# Changing a minibinder against RimP

The target is ribosome maturation factor RimP from Helicobacter.

Target sequence: MLDKALEDELSALAIANGAKLYDASFVKEDGNLILRISFYKEGGVSLDFCTFMSNLISPLLDVKLADMENYYLEVSSPGIERILSTPNHFGLSKGERLSVKLLDKSIVEGILLSSDDKGFVIETKEGEKSFSYALCKKVKTAFDW

Starting binder: MTYTEENFQMIVRRLPGRKVRIRIIGKRPGKLPLIITITIPEDENLTEQLEEILERAEELFSQ

A model of the two together, with the target as the first chain:
């Protein structure tokens, strides 16, 4: 879990450059420690945008994570099929098709219409349905082949 | 597909929904090792887009 102050600074940098911070976390892949920073940008996230953001972010990381052992910086877009676990994830996923797994293990699919700090609303084939986050076991973007 | 260049590697993978994920991994002297991961649509312009992305990646990791 990233320090809140660092996360806030990354979010502010994203906003200043026409994007929103989607997620920032450390992960380990193939023995490499990676700081993965994902941005949502309307119209998509390009190579040039990622390059620009990496150069903007690196000095901040040099200061804030000076004591960190060797790691890779990853700048990315969110995955196409991804798990939504925070209100921020929902706020950035409006219009996406979701698969909602409830605590009773039933699954509801629909298009995300709105969300706030307590829950969200999706449009299903049977109409709009509201859910609190507390009633959901797992929510992910649903993908139809 | 994997494109291996002197200073970086580019991995291209098809995803569901007619999308392509591109992951570019490289190192630059005096800077953090860098990974860029982007997703683009798989359409008739894909080959041209991949060539442009490869050219941009060469610029990024050449200096």

Every structure and outcome described here comes from a model's prediction, not from an experiment.

## 1. What does Ile53Tyr do for the binder?

Predicted affinity stays about the same. This position on the binder's helix rests against target Leu47 with either side chain, so the larger ring appears to add little. The starting design remains the baseline, the best design so far.

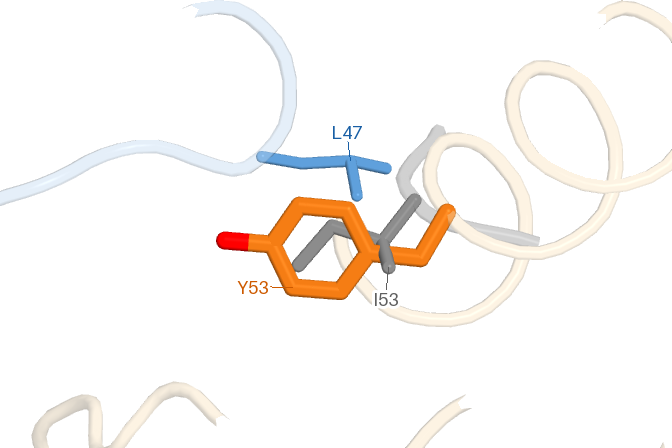
Ile53Tyr beside target Leu47, with the old side chain in gray, the new one in orange and the target in blue. Only one of the repeated predictions is pictured each time, with dashes for its possible hydrogen bonds; the text counts only contacts that most of the models share.

## 2. How do Leu34Phe and Thr37Ile fare together?

The calculation strongly disfavors this mutant. Both changes lie on the binder's fourth strand, which pairs with a target strand. Phe34 keeps leucine's contacts with target Ser54 and Leu73 and adds Asn55. Ile37 lacks threonine's hydroxyl and loses the hydrogen bond to target Glu74, along with a backbone bond to Ser77. The binder shifts position, and either change could be responsible.

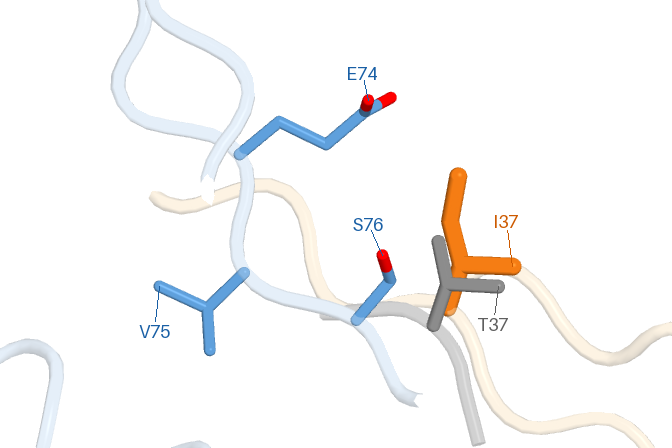
Thr37Ile with target Glu74, Val75 and Ser76.

## 3. What follows from Leu15Trp with Ile38His?

A large predicted loss follows. In the baseline, Leu15 on the binder's second strand meets target Ile80, while binder Ile38 nestles against target Val45, Ser46 and Leu47. Polar histidine may suit that largely nonpolar patch poorly, but the mutant cannot be placed reliably, so its contacts are unknown.

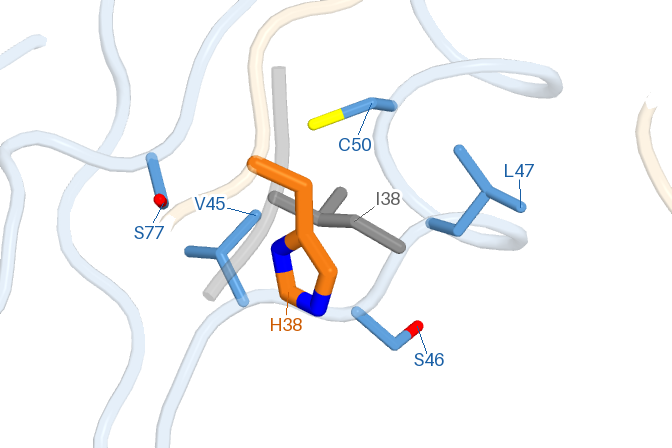
Ile38His near target Val45, Ser46 and Leu47.

## 4. Does Pro16Asp make a difference?

The calculation shows no clear preference, and the baseline stays. Proline in this binder loop lies against target Phe143 and Trp145, whereas aspartate finds no lasting partner. Those ring contacts therefore seem dispensable.

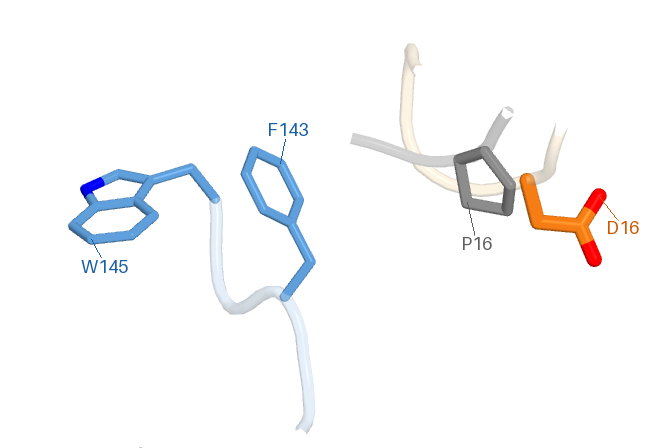
Pro16Asp with target Phe143 and Trp145.

## 5. What is the effect of Asn45Arg?

Predicted affinity increases, and this mutant becomes the baseline. Neither side chain at this binder helix position keeps in contact with the target. Elsewhere, binder Arg28 loses its hydrogen bond to target Asn55, and binder Leu32 leaves target Leu61. The contacts do not explain the gain.

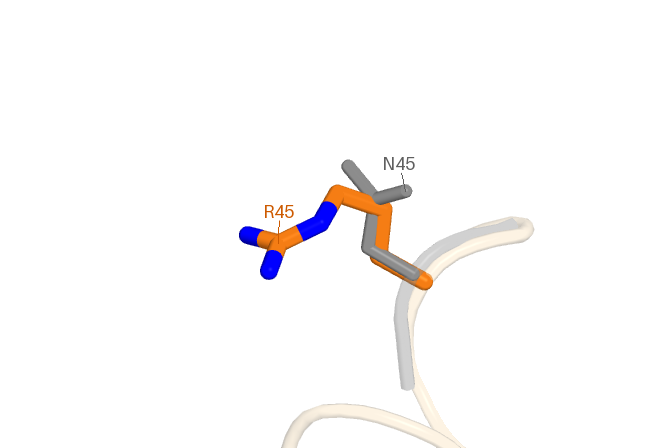
Asn45Arg, with no target residue near enough to draw.

## 6. How does the interface respond to Lys19Thr and Ile36Lys?

The modelled interface deteriorates sharply, leaving no dependable arrangement of the two proteins. Beforehand, Lys19 on the binder's third strand lies against target Ile80, and binder Ile36 against target Leu47 and Cys50. Burying a charge beside that nonpolar pair is a plausible cost, though shortening residue 19 may also matter.

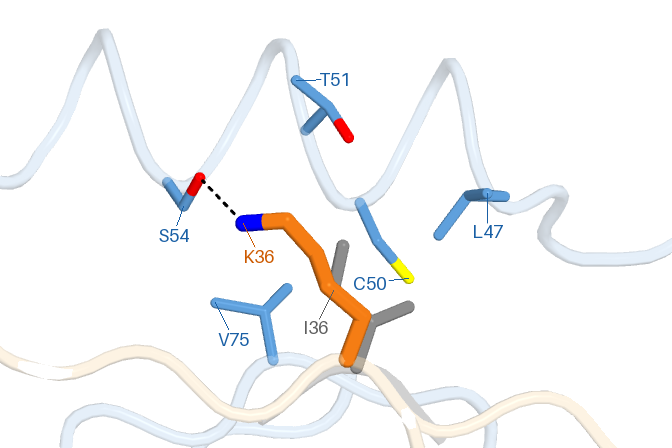
Ile36Lys near target Leu47, Cys50, Thr51 and Ser54.

## 7. What happens with Lys19Phe and Thr47Glu?

The pair is favored by the calculation and joins the baseline. Binder Phe19 takes over lysine's contact with target Ile80, and an uncharged ring may be a better match for that hydrophobic side chain. Binder position 47, on the helix, has no persistent target contact before or after. The two contributions are not separated.

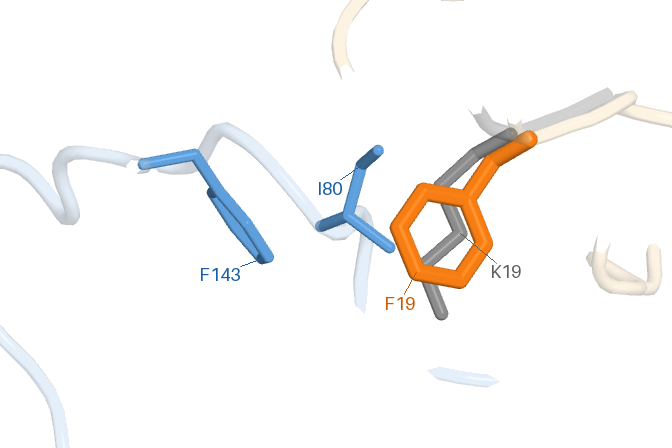
Lys19Phe with target Ile80 and Phe143.

## 8. Where do Pro16Leu and Pro33Met lead?

Predicted affinity decreases greatly. In the baseline, binder Pro16 touches target Trp145, while binder Pro33, just before the fourth strand, sits on target Tyr72 and shares a backbone hydrogen bond with Leu73. The mutant has no trustworthy placement. Proline restricts backbone motion, so replacing both may loosen loops that help position the binder.

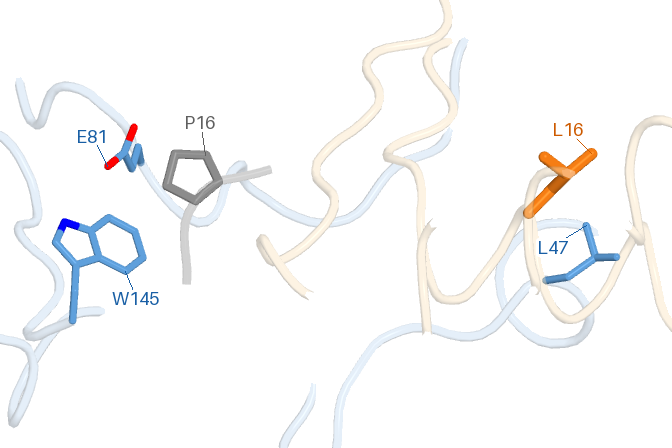
Pro16Leu laid onto the earlier design's pose, with target Leu47, Glu81 and Trp145.

## 9. How does a mutant with Lys31Thr and Ile38Ala compare?

It is heavily disfavored by the calculation. The binder's loop residue 31 gives up only a glancing contact with target Asn55. Binder Ile38 fits against target Val45 and Leu47, which alanine hardly reaches. Lost hydrophobic packing is a likely cause, although neither change is tested alone.

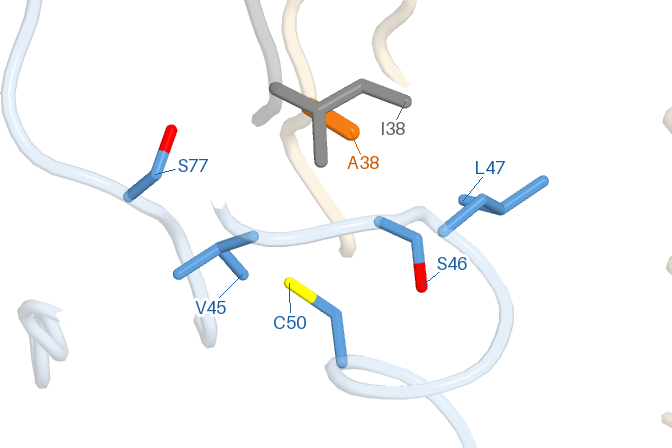
Ile38Ala near target Val45, Ser46 and Leu47.

## 10. What comes of Leu15Gln with Glu55Arg?

The modelled interface improves, and both changes enter the baseline. Where binder Leu15 presses on target Ile80, glutamine only brushes Ile80, Glu81 and Trp145. Position 55 on the binder's helix has no steady partner in either form. The benefit may be indirect: binder Arg21 now forms hydrogen bonds with the backbone and side chain of target Ser77, and binder Ile25 reaches target Tyr72.

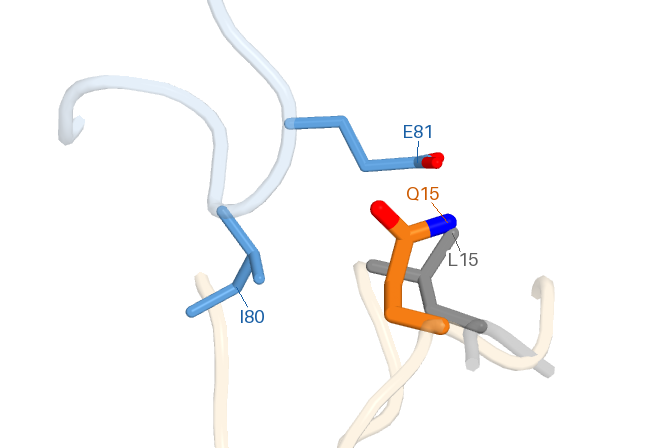
Leu15Gln with target Ile80 and Glu81.

## 11. What does Leu34Phe do alone?

It brings a large predicted loss. Binder Leu34 fits against target Ser54 and Leu73, but phenylalanine only grazes them, and binder Arg21 loses its bond to the backbone of target Ser77. Both mutants carrying Phe34 fare badly, which suggests that this site needs leucine's size and shape as well as a hydrophobic surface.

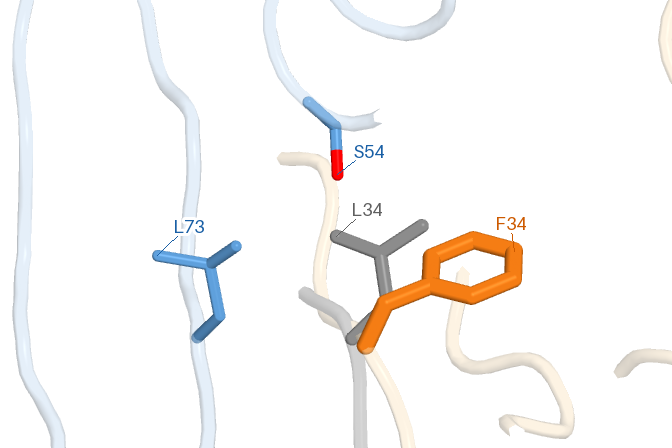
Leu34Phe with target Ser54 and Leu73.

## 12. How do Arg23Met and Ile36Glu affect the design?

Predicted affinity decreases steeply. Arg23, on the binder's third strand, forms salt bridges with target Glu29 and Glu74 despite the like charge of nearby target Arg36; methionine holds no contact. Binder Glu36 stays against target Leu47 and Cys50 and adds hydrogen bonds to Thr51. These probably cannot repay the combined cost of losing salt bridges and drawing a carboxylate out of water.

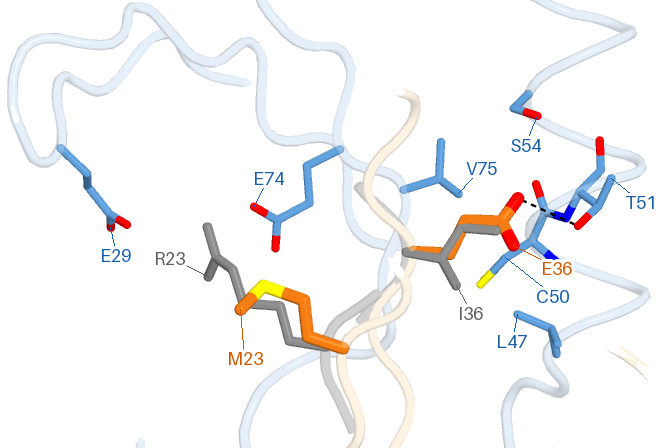
Ile36Glu and Arg23Met with target residues including Glu29, Leu47, Thr51 and Glu74.

## 13. What is the result of Pro33Leu?

The calculation disfavors it. Leucine preserves both the contact with target Tyr72 and the backbone bond to Leu73, so the local contacts offer no explanation. Binder Ile25 does lose touch with target Tyr72, and proline's rigidity may help organize this region.

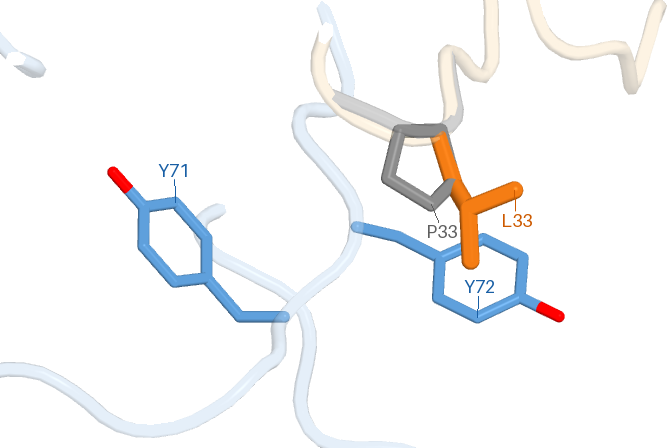
Pro33Leu with target Tyr71 and Tyr72.

## 14. How does Lys27Arg fare?

Predicted affinity is essentially unchanged, so the baseline keeps lysine. Both side chains in this binder loop merely skim target Tyr72. Exchanging one positive residue for another at the rim appears to matter little.

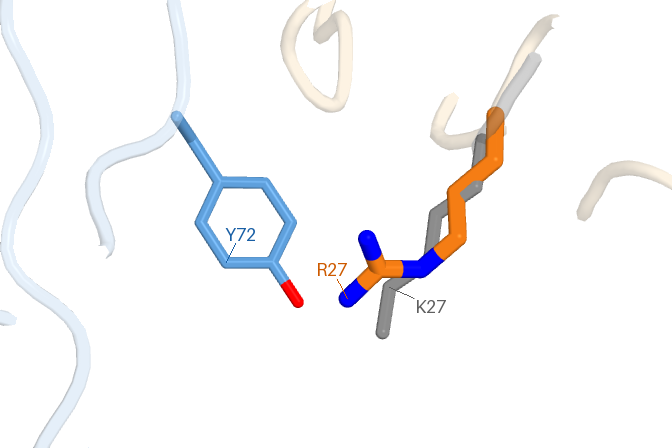
Lys27Arg beside target Tyr72.

## 15. Does Arg21Ala make a difference?

Yes, the modelled interface deteriorates severely. Arginine reaches from the binder's third strand to hydrogen-bond with the backbone and side chain of target Ser77. Alanine's methyl group can do neither. This single change points to Arg21 as important, though it does not separate those bonds from arginine's charge and bulk.

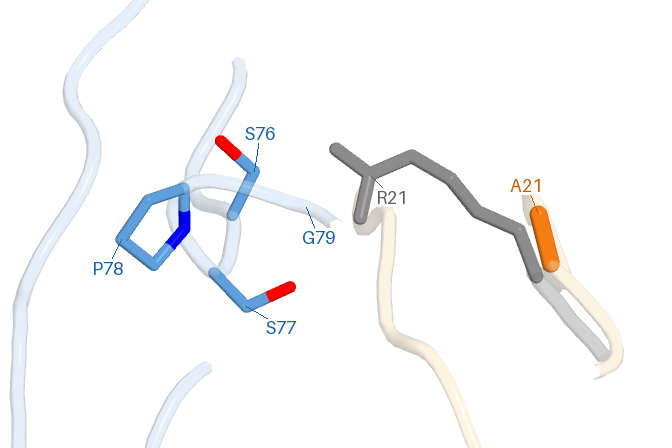
Arg21Ala with target Ser76, Ser77, Pro78 and Gly79.

## 16. What happens when Arg23Glu accompanies Leu32Phe?

The result is a predicted loss. Binder residue 23 loses its salt bridges to target Glu29 and Glu74, and its new negative charge may repel them. In the binder's loop, Phe32 touches target Asn70, Tyr71 and Tyr72, where leucine touches Tyr71 and Leu73. The backbone bond from binder Pro33 to target Leu73 also disappears. Either change could contribute.

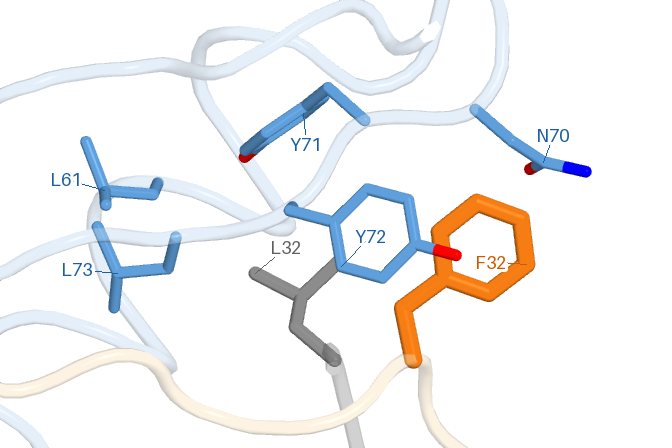
Leu32Phe near target Asn70, Tyr71, Tyr72 and Leu73.

## 17. What do Ile36Asn and Thr37Met do together?

Predicted affinity decreases, and the binder settles in a shifted position. Binder Asn36 stays against target Leu47 and Cys50 and gains hydrogen bonds to Thr51 and Ser54. Binder Met37 keeps the backbone pairing but loses threonine's bond to target Glu74. As in mutant 12, extra polar bonds at position 36 seem insufficient to offset what the pair gives up.

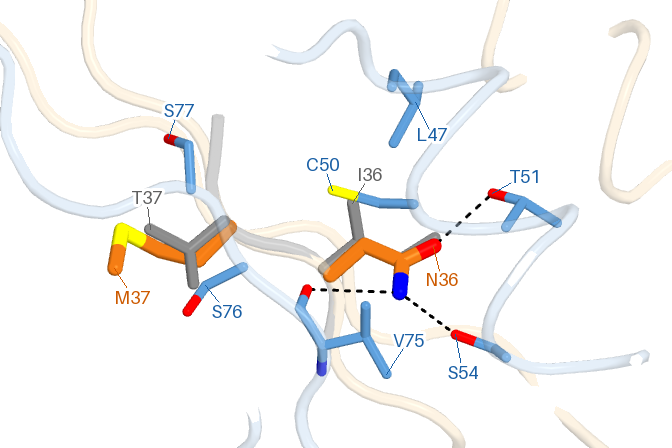
Thr37Met and Ile36Asn near target Leu47, Thr51, Ser54, Val75 and Ser77.

## 18. How do Pro33Tyr and Ile38Val compare with the baseline?

The pair is disfavored by the calculation. Binder Tyr33 retains proline's contacts with target Tyr72 and Leu73. Binder Val38, one carbon smaller than isoleucine, still meets target Val45 and Ser46 but no longer packs against Leu47. Shorter reach, a looser loop or both may account for the loss.

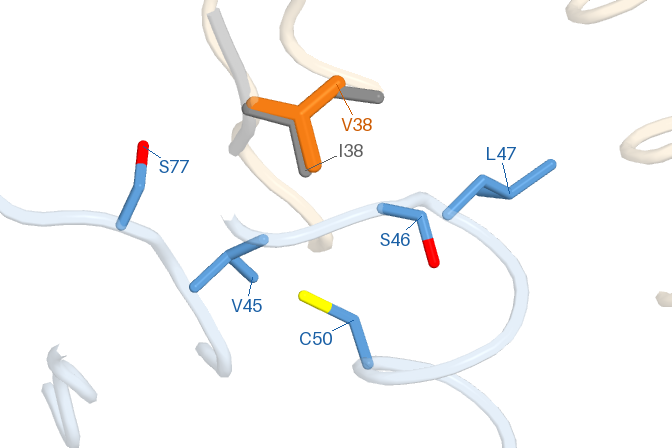
Ile38Val near target Val45, Ser46 and Leu47.

## 19. What follows from Ile35Val with Ile53Asn?

The calculation rates this mutant about level with the baseline, which stays. Binder Val35 loses contact with target Ile34 but keeps Tyr72, Glu74 and the backbone bonds to Leu73 and Val75. Binder residue 53 only brushes target Leu47 either way. Binder Arg21 loses its bonds to target Ser77 at no evident net cost, so its value may go beyond them.

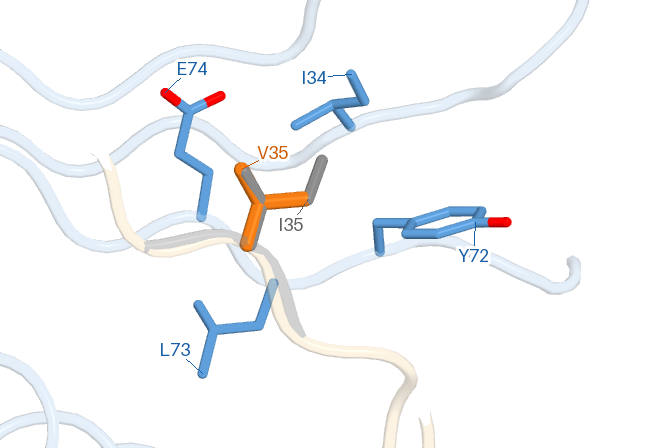
Ile35Val with target Ile34, Tyr72, Leu73 and Glu74.

## The resulting design and what RimP wants

The best design carries Leu15Gln, Lys19Phe, Asn45Arg, Thr47Glu and Glu55Arg. It shows a large predicted gain over the start, and its interface is modelled with confidence.

Final binder: MTYTEENFQMIVRRQPGRFVRIRIIGKRPGKLPLIITITIPEDERLEEQLEEILRRAEELFSQ

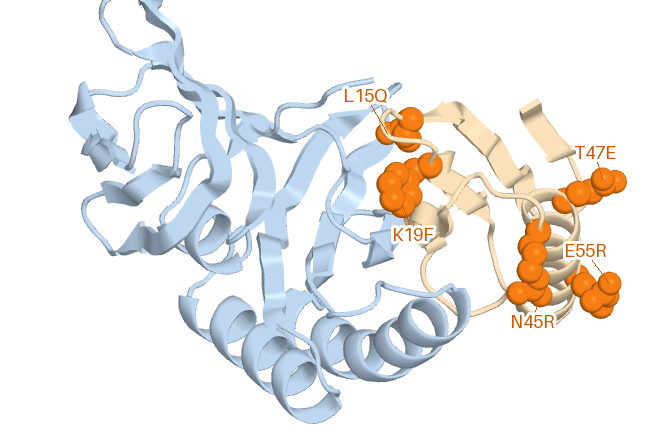
The whole final complex, with the target in pale blue, the binder in pale orange and side chains that differ from the start as orange spheres.

The predictions favor a binder that pairs a strand with the target, using backbone hydrogen bonds from binder positions 33, 35 and 37 to target Leu73, Val75 and Ser77. Along this stretch of the binder, single changes support proline over leucine at 33 and leucine over phenylalanine at 34. Paired changes suggest isoleucine at 36 and 38 to cover the patch around target Leu47, and threonine at 37 to bond with target Glu74. Binder position 35 appears to accept isoleucine or valine.

On the binder's neighboring strand, the favored design offers Phe19 to target Ile80, Arg21 to the loop at target Ser77, and Arg23 to target Glu29 and Glu74. Binder positions 27 and 53 tolerate the substitutions tried, and all the changes carried forward lie outside the pairing strand.

The predictions argue against cutting binder Arg21 down to alanine, replacing Pro33 or putting a phenyl ring at 34. With less certainty, because the changes come in pairs, they also discourage charged or polar residues at binder position 36, smaller or polar ones at 38, and losing the positive charge at 23.